Side-chain choices for a nanobody against a C2 domain-containing protein

How does a protein hold on to a surface that is partly oily and partly polar? The target, a C2 domain-containing protein from Bilateria, presents strands bearing nonpolar side chains beside loops rich in serine, glycine and amides. A nanobody that displaces water here must make up for the hydrogen bonds that water provided.

The target sequence is: MLPADSYGKLCLLNSVGQEMSRCKTSVRRGQPNPIYKETFIFQVALFQLSDVTLMISIYNRRSIKRKEMIGWISMGQNSSGEEELSHWQEMKESKTQQVCRWHMLLES

The starting nanobody is: QVQLVESGGALVQPGGSLRLSCAASGFNVRIISARWYRQAPGKEREWVAAIFIAFDTPTYEDSVKGRFTISRDDARNTVYLQMNSLKPEDTAVYYCAAFVMAVSGGGPPSQIKLHWGQGTQVTVSS

The two are predicted to dock like this:
Amino acid sequence: MLPADSYGKLCLLNSVGQEMSRCKTSVRRGQPNPIYKETFIFQVALFQLSDVTLMISIYNRRSIKRKEMIGWISMGQNSSGEEELSHWQEMKESKTQQVCRWHMLLES
Amino acid sequence: QVQLVESGGALVQPGGSLRLSCAASGFNVRIISARWYRQAPGKEREWVAAIFIAFDTPTYEDSVKGRFTISRDDARNTVYLQMNSLKPEDTAVYYCAAFVMAVSGGGPPSQIKLHWGQGTQVTVSS
């Protein structure tokens, strides 16, 4: 079993698909089932909240020049699945409560 | 309504090159993730390459790495597959599939769906 050096990318898109911001997790070296436990803050104007899409992808870094996307999801205005759509809607309705959900990554 | 249209398939000799195109049509849409698949006669459809526009990250099946390059033209809402050093085993119908976002806000959130093109035939033969 080869160790995996994985990391996540999060990208927030506006209503026309342009990147508003992006974040990357740290790389978890040699961990086939990594735990990141990292917090990223995306500041979104209230009028934009119904128009943005959050793209999240997980990469496996094989070398300096080579990375492979393991999978991805999106949520928000353009959600990749029912779980993602529901998570975003519940987040909007939950005021200050944290909403935690499992998501199945789509293949690259 | 969204339609994906592939073009560029042709008959070429081994060692030759082709560029396939996949264009998304429809008002107020943008490709956010695109992928190419291929299906040879009598075989199952297999993944070839993918690109995420938001992350600008291409990925490839091992057998095509170094020979095929996926790229994009956002102004034309089009994704390309440049195929070099073609081999007879690359013979297949090539399909484009894409997730397409709506670019005009104001509607309820929706689940994006994977759209498929009709395919374009690539034949590598001497």

Every structure and outcome here reflects a prediction model's reading of the interface, and none is a laboratory measurement. Numbering runs sequentially along each chain, not by an antibody scheme. Each step changes the nanobody and is compared with the reference, the best design so far.

Q: What happens when threonine 57 goes to glutamate in CDR2 and methionine 101 to arginine in CDR3?

A: Predicted binding is reduced, and the start remains the reference. Thr57 lies against target Tyr59 and Lys67, and Met101 against target Gly17 and Asn78. The variant cannot be placed reliably, and either new charge could be responsible.

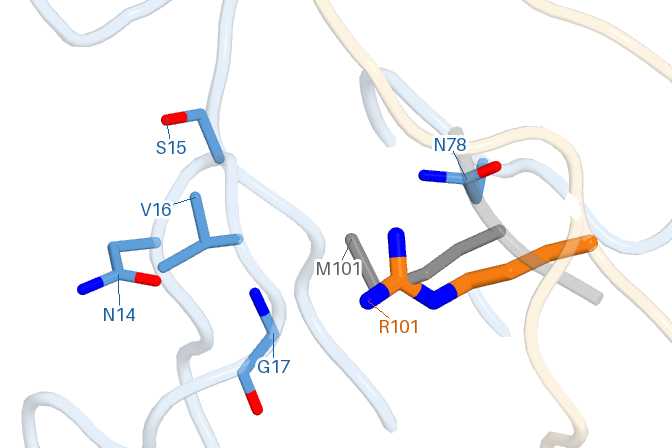
Methionine 101 to arginine, with the old side chain gray, the new one orange, and target residues including Gly17 and Asn78 blue. Throughout, dashed lines are the polar contacts of just the one model drawn; the text goes by what most predictions agree on, which may be fewer bonds.

Q: How does isoleucine 112 to aspartate, in CDR3, fare?

A: It scores below the reference. Ile112 rests on target Asn78 and Ser79 and forms a backbone hydrogen bond with the latter. No dependable pose emerges with aspartate, perhaps because burying a carboxylate is costly.

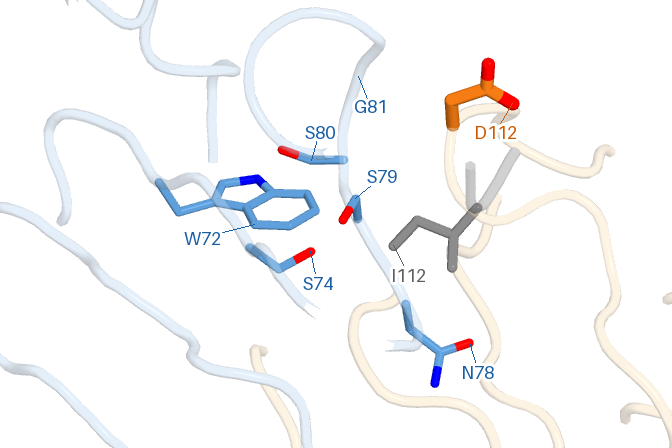
Isoleucine 112 to aspartate, overlaid on the earlier pose near target Trp72, Asn78 and Ser79.

Q: What about methionine 101 to glutamine, alone?

A: This is expected to be a weaker binder. Methionine's fit against target Gly17 and Asn78 gives way to an uncertain pose. Glutamine is similar in length, so its polarity is the likely difficulty.

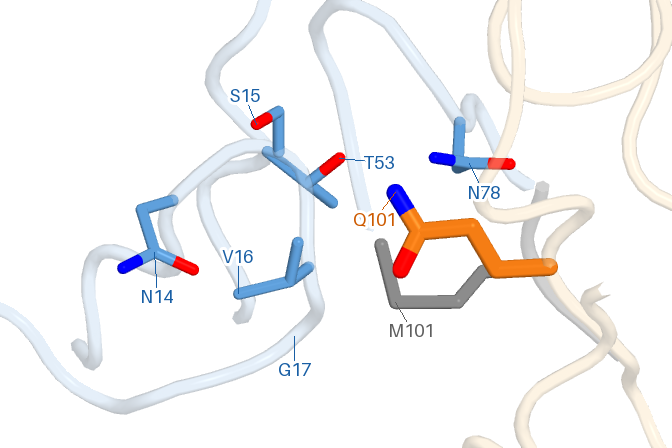
Methionine 101 to glutamine, overlaid on the earlier pose near target Gly17 and Asn78.

Q: And glycine 107 to aspartate, in CDR3?

A: The modelled interface deteriorates. Gly107 only grazes target Gln77, yet the variant has no trustworthy placement. The loop may need glycine's flexibility, or the charge may be unwelcome near target Asp51.

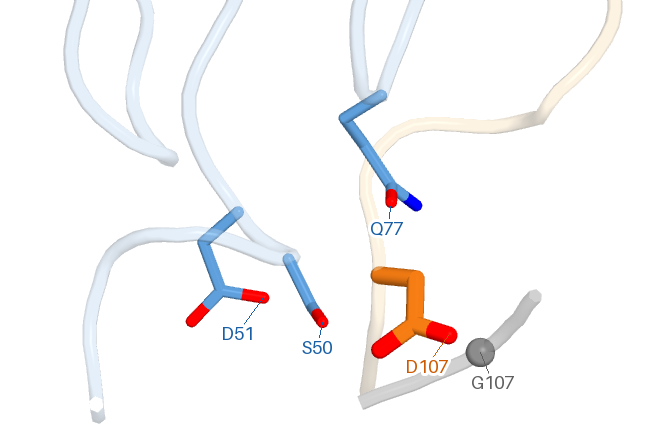
Glycine 107 to aspartate, overlaid on the earlier pose near target Asp51 and Gln77.

Q: What does alanine 54 to valine do in CDR2?

A: Predicted binding is improved, and this becomes the reference. Alanine touches target Leu13, whereas valine also reaches target Cys11 and Met55 and makes a backbone hydrogen bond to target Arg22. Its branched side chain plausibly covers the nonpolar strand surface more fully. Nanobody Ser104 also gains a backbone bond with target Ser15.

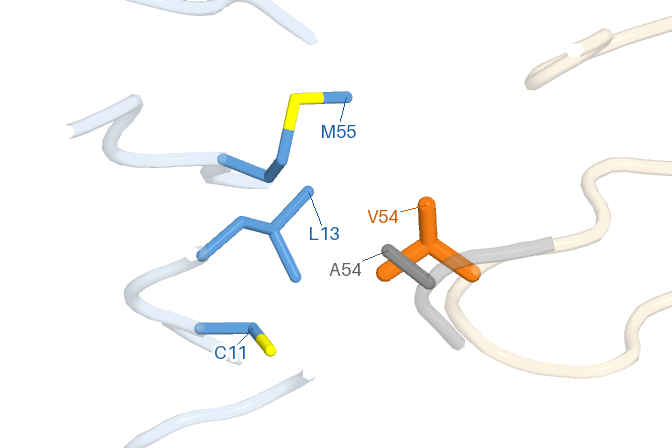
Alanine 54 to valine, beside target Cys11, Leu13 and Met55.

Q: Suppose we change isoleucine 32 to leucine in CDR1 and valine 103 to threonine in CDR3?

A: Predicted binding is essentially unchanged, and neither is kept. Ile32 leans on target Trp72, while leucine merely brushes target Leu13 and Met55. Threonine, shaped much like valine, preserves the contact with target Val16.

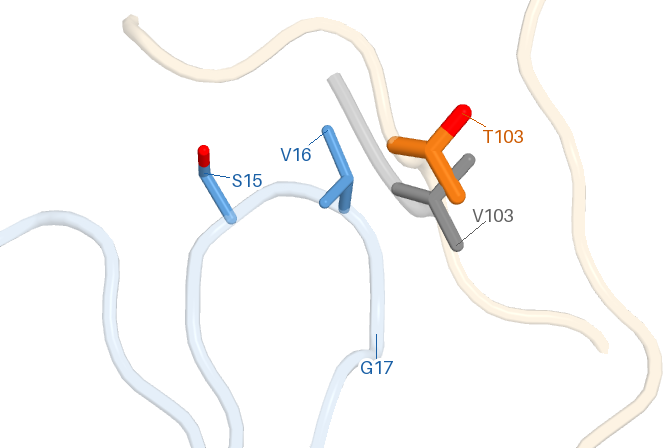
Valine 103 to threonine, beside target Ser15, Val16 and Gly17.

Q: What follows from proline 58 to isoleucine, in CDR2?

A: The modelled interface improves, and Ile58 is carried forward. Neither residue touches the target steadily, and some contacts elsewhere disappear, including a hydrogen bond from nanobody Arg35 to the backbone of target Glu107. The contacts do not explain this gain.

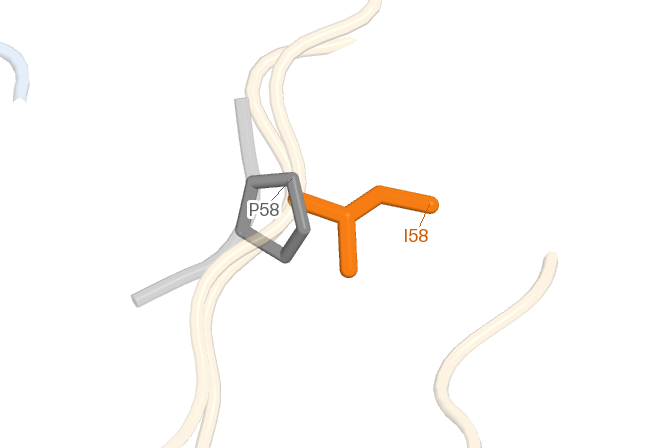
Proline 58 to isoleucine, with no target residue near enough to draw.

Q: How does isoleucine 112 to histidine compare?

A: It scores far below the reference. Isoleucine here sits against target Trp72 and Asn78 and pairs its backbone with target Ser79; histidine contacts only target Ser80. Nanobody Pro109 also leaves target Leu85, and nanobody Ser110 loses its backbone bond with target Gln77. Taken with the aspartate result, this suggests that a nonpolar side chain anchors this stretch of CDR3.

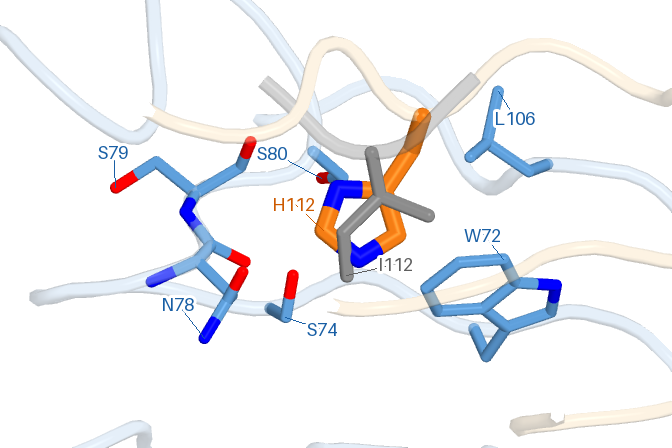
Isoleucine 112 to histidine, among target Trp72, Asn78, Ser79 and Ser80.

Q: What of phenylalanine 55 to glutamine, in CDR2?

A: Predicted binding is greatly reduced. The ring spans target Lys9, Cys11, Met55, Ile56, Ser57 and Met69, while the glutamine variant finds no convincing pose. A flexible amide probably cannot replace that broad nonpolar face.

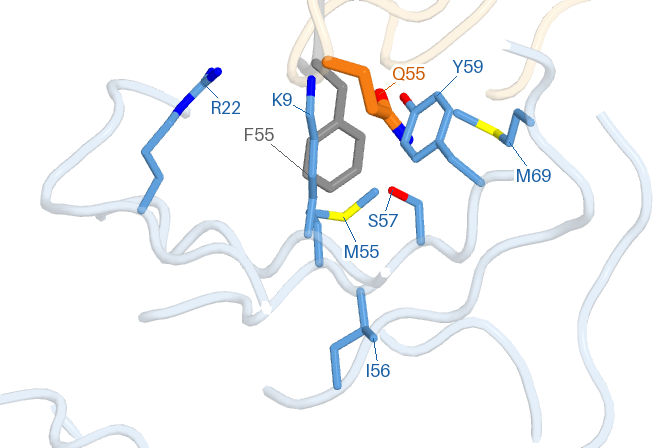
Phenylalanine 55 to glutamine, overlaid on the earlier pose near target Lys9, Met55, Ser57 and Met69.

Q: Where does arginine 35 to methionine, in CDR1, lead?

A: To an expected weaker binder, so arginine stays. Both side chains touch target Ser108. Elsewhere, nanobody Phe99 gains contact with target Leu106 and nanobody Ser110 loses its hydrogen bond to target Asn78. Arginine may better suit the target's acidic end, though the contacts do not settle this.

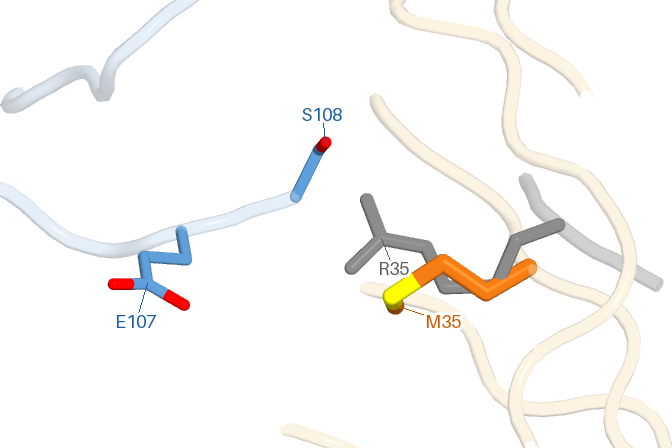
Arginine 35 to methionine, beside target Glu107 and Ser108.

Q: What is the effect of serine 110 to glutamine, in CDR3?

A: It scores about level with the reference, which stands. Serine's hydrogen bond to target Asn78 goes, but the backbone bonds with target Gln77 and Ser79 persist and may matter more.

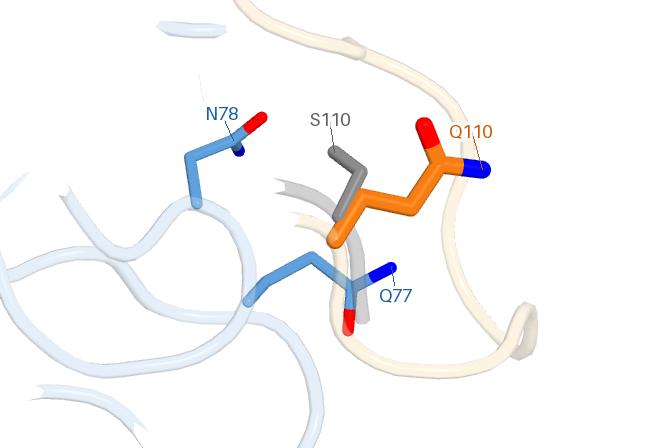
Serine 110 to glutamine, beside target Gln77 and Asn78.

Q: What if we combine serine 104 to asparagine with glutamine 111 to isoleucine, both in CDR3?

A: The pair scores above the reference and replaces it. Ser104 skims target Ser15, and asparagine adds only a light touch on target Gln77. Gln111 contacts target Gly81, while isoleucine also meets target Ser79, Glu82 and Leu85. Nonpolar packing against that helix is a plausible reason, but neither change is tested alone.

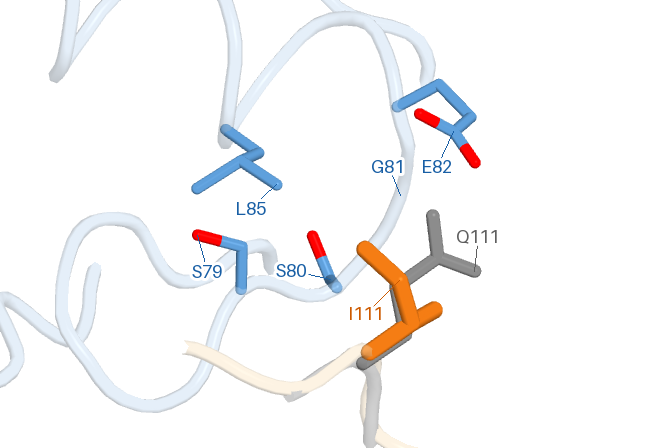
Glutamine 111 to isoleucine, beside target Ser79, Gly81, Glu82 and Leu85.

Q: How about arginine 35 to lysine together with methionine 101 to tyrosine?

A: Predicted binding is reduced, and both are dropped. Lysine keeps arginine's contacts with target Ser108 but loses the hydrogen bond to the backbone of target Glu107. Tyrosine retains methionine's packing against target Leu13, Gly17 and Asn78 and adds hydrogen bonds to target Asn14 and Thr53. Extra contacts do not guarantee a better prediction, and either change could carry the cost.

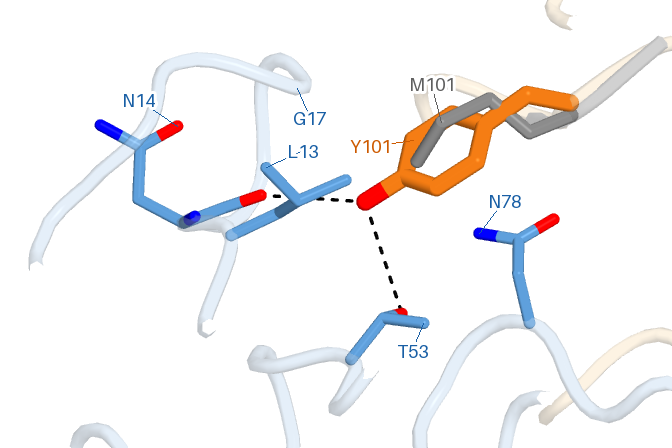
Methionine 101 to tyrosine, among target Leu13, Asn14, Thr53 and Asn78.

Q: What does serine 110 to tyrosine bring?

A: The modelled interface is about as good as before, and serine is retained. As with glutamine, the bond to target Asn78 vanishes while backbone pairing with target Gln77 and Ser79 survives. This position seems to work mainly through its backbone.

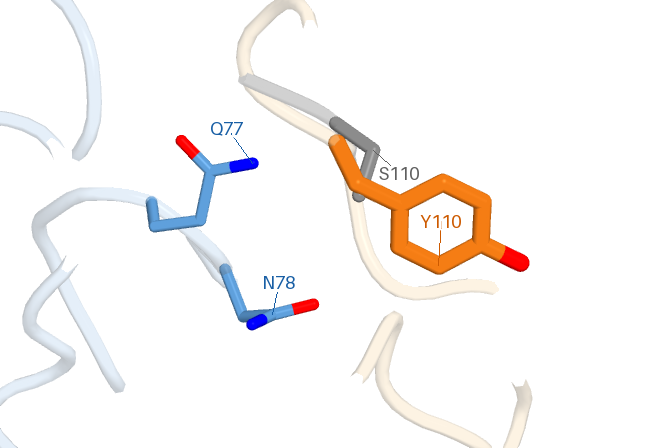
Serine 110 to tyrosine, beside target Gln77 and Asn78.

Q: How does the design respond to valine 103 to glycine?

A: It is expected to be a much weaker binder. Valine's contact with target Val16 gives way to a faint one with target Ser15. Nanobody Val54, Phe55 and Met101 also lose target Met55, Ile56 and Leu13, respectively. Since threonine is tolerated in the earlier pair, a branched side chain may steady the loop and the wider interface.

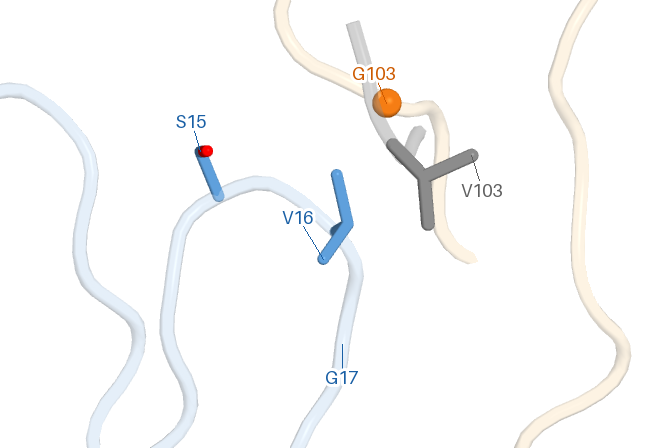
Valine 103 to glycine, beside target Ser15 and Val16.

Q: What comes of phenylalanine 55 to threonine?

A: The modelled interface deteriorates sharply. Of the ring's partners, threonine keeps only target Lys9, though it adds packing and a hydrogen bond with target Tyr59. Backbone bonds from CDR3 to target Asp51 and Gln77 are also lost. As with glutamine, a smaller polar group appears unable to stand in for the ring.

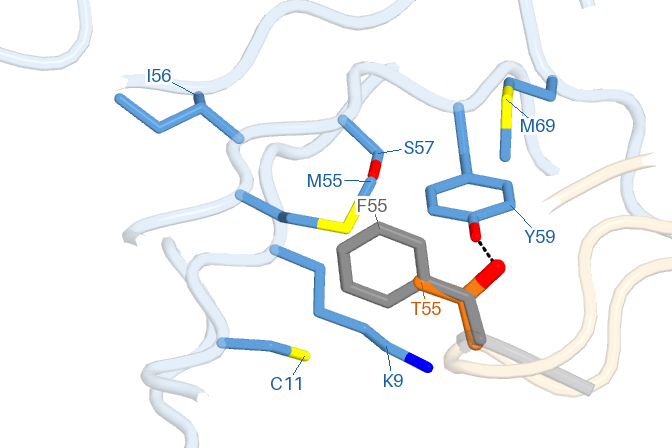
Phenylalanine 55 to threonine, near target Lys9, Cys11, Met55 and Tyr59.

The best design overall carries alanine 54 to valine, proline 58 to isoleucine, serine 104 to asparagine and glutamine 111 to isoleucine. It scores far above the start, and its interface is predicted with moderate confidence.

Its sequence is: QVQLVESGGALVQPGGSLRLSCAASGFNVRIISARWYRQAPGKEREWVAAIFIVFDTITYEDSVKGRFTISRDDARNTVYLQMNSLKPEDTAVYYCAAFVMAVNGGGPPSIIKLHWGQGTQVTVSS

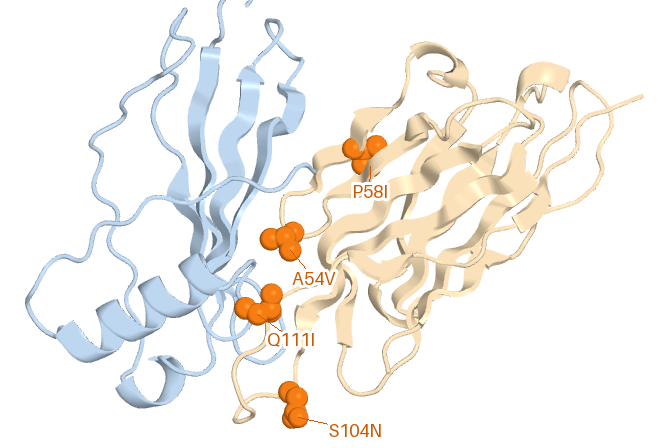
The whole final complex, with the target pale blue, the nanobody pale orange, and side chains that differ from the start as orange spheres.

What, then, does this target want? On its strands, the predictions favor nonpolar cover from CDR2: an aromatic ring at nanobody position 55 and valine at 54. Along its loops and helix, they favor a CDR3 with methionine at 101, a branched residue at 103, glycine at 107 and isoleucine at 112, plus Ile111 and Asn104, which are supported only as a pair. Nanobody position 110 accepts varied side chains while its backbone pairing holds. Arg35 and Ile58 are also preferred in the nanobody, for less certain reasons. The predictions argue against shrinking nanobody Phe55 to a polar residue, removing the side chain at 103, placing aspartate at 107, or putting polar or charged groups at 101 and 112.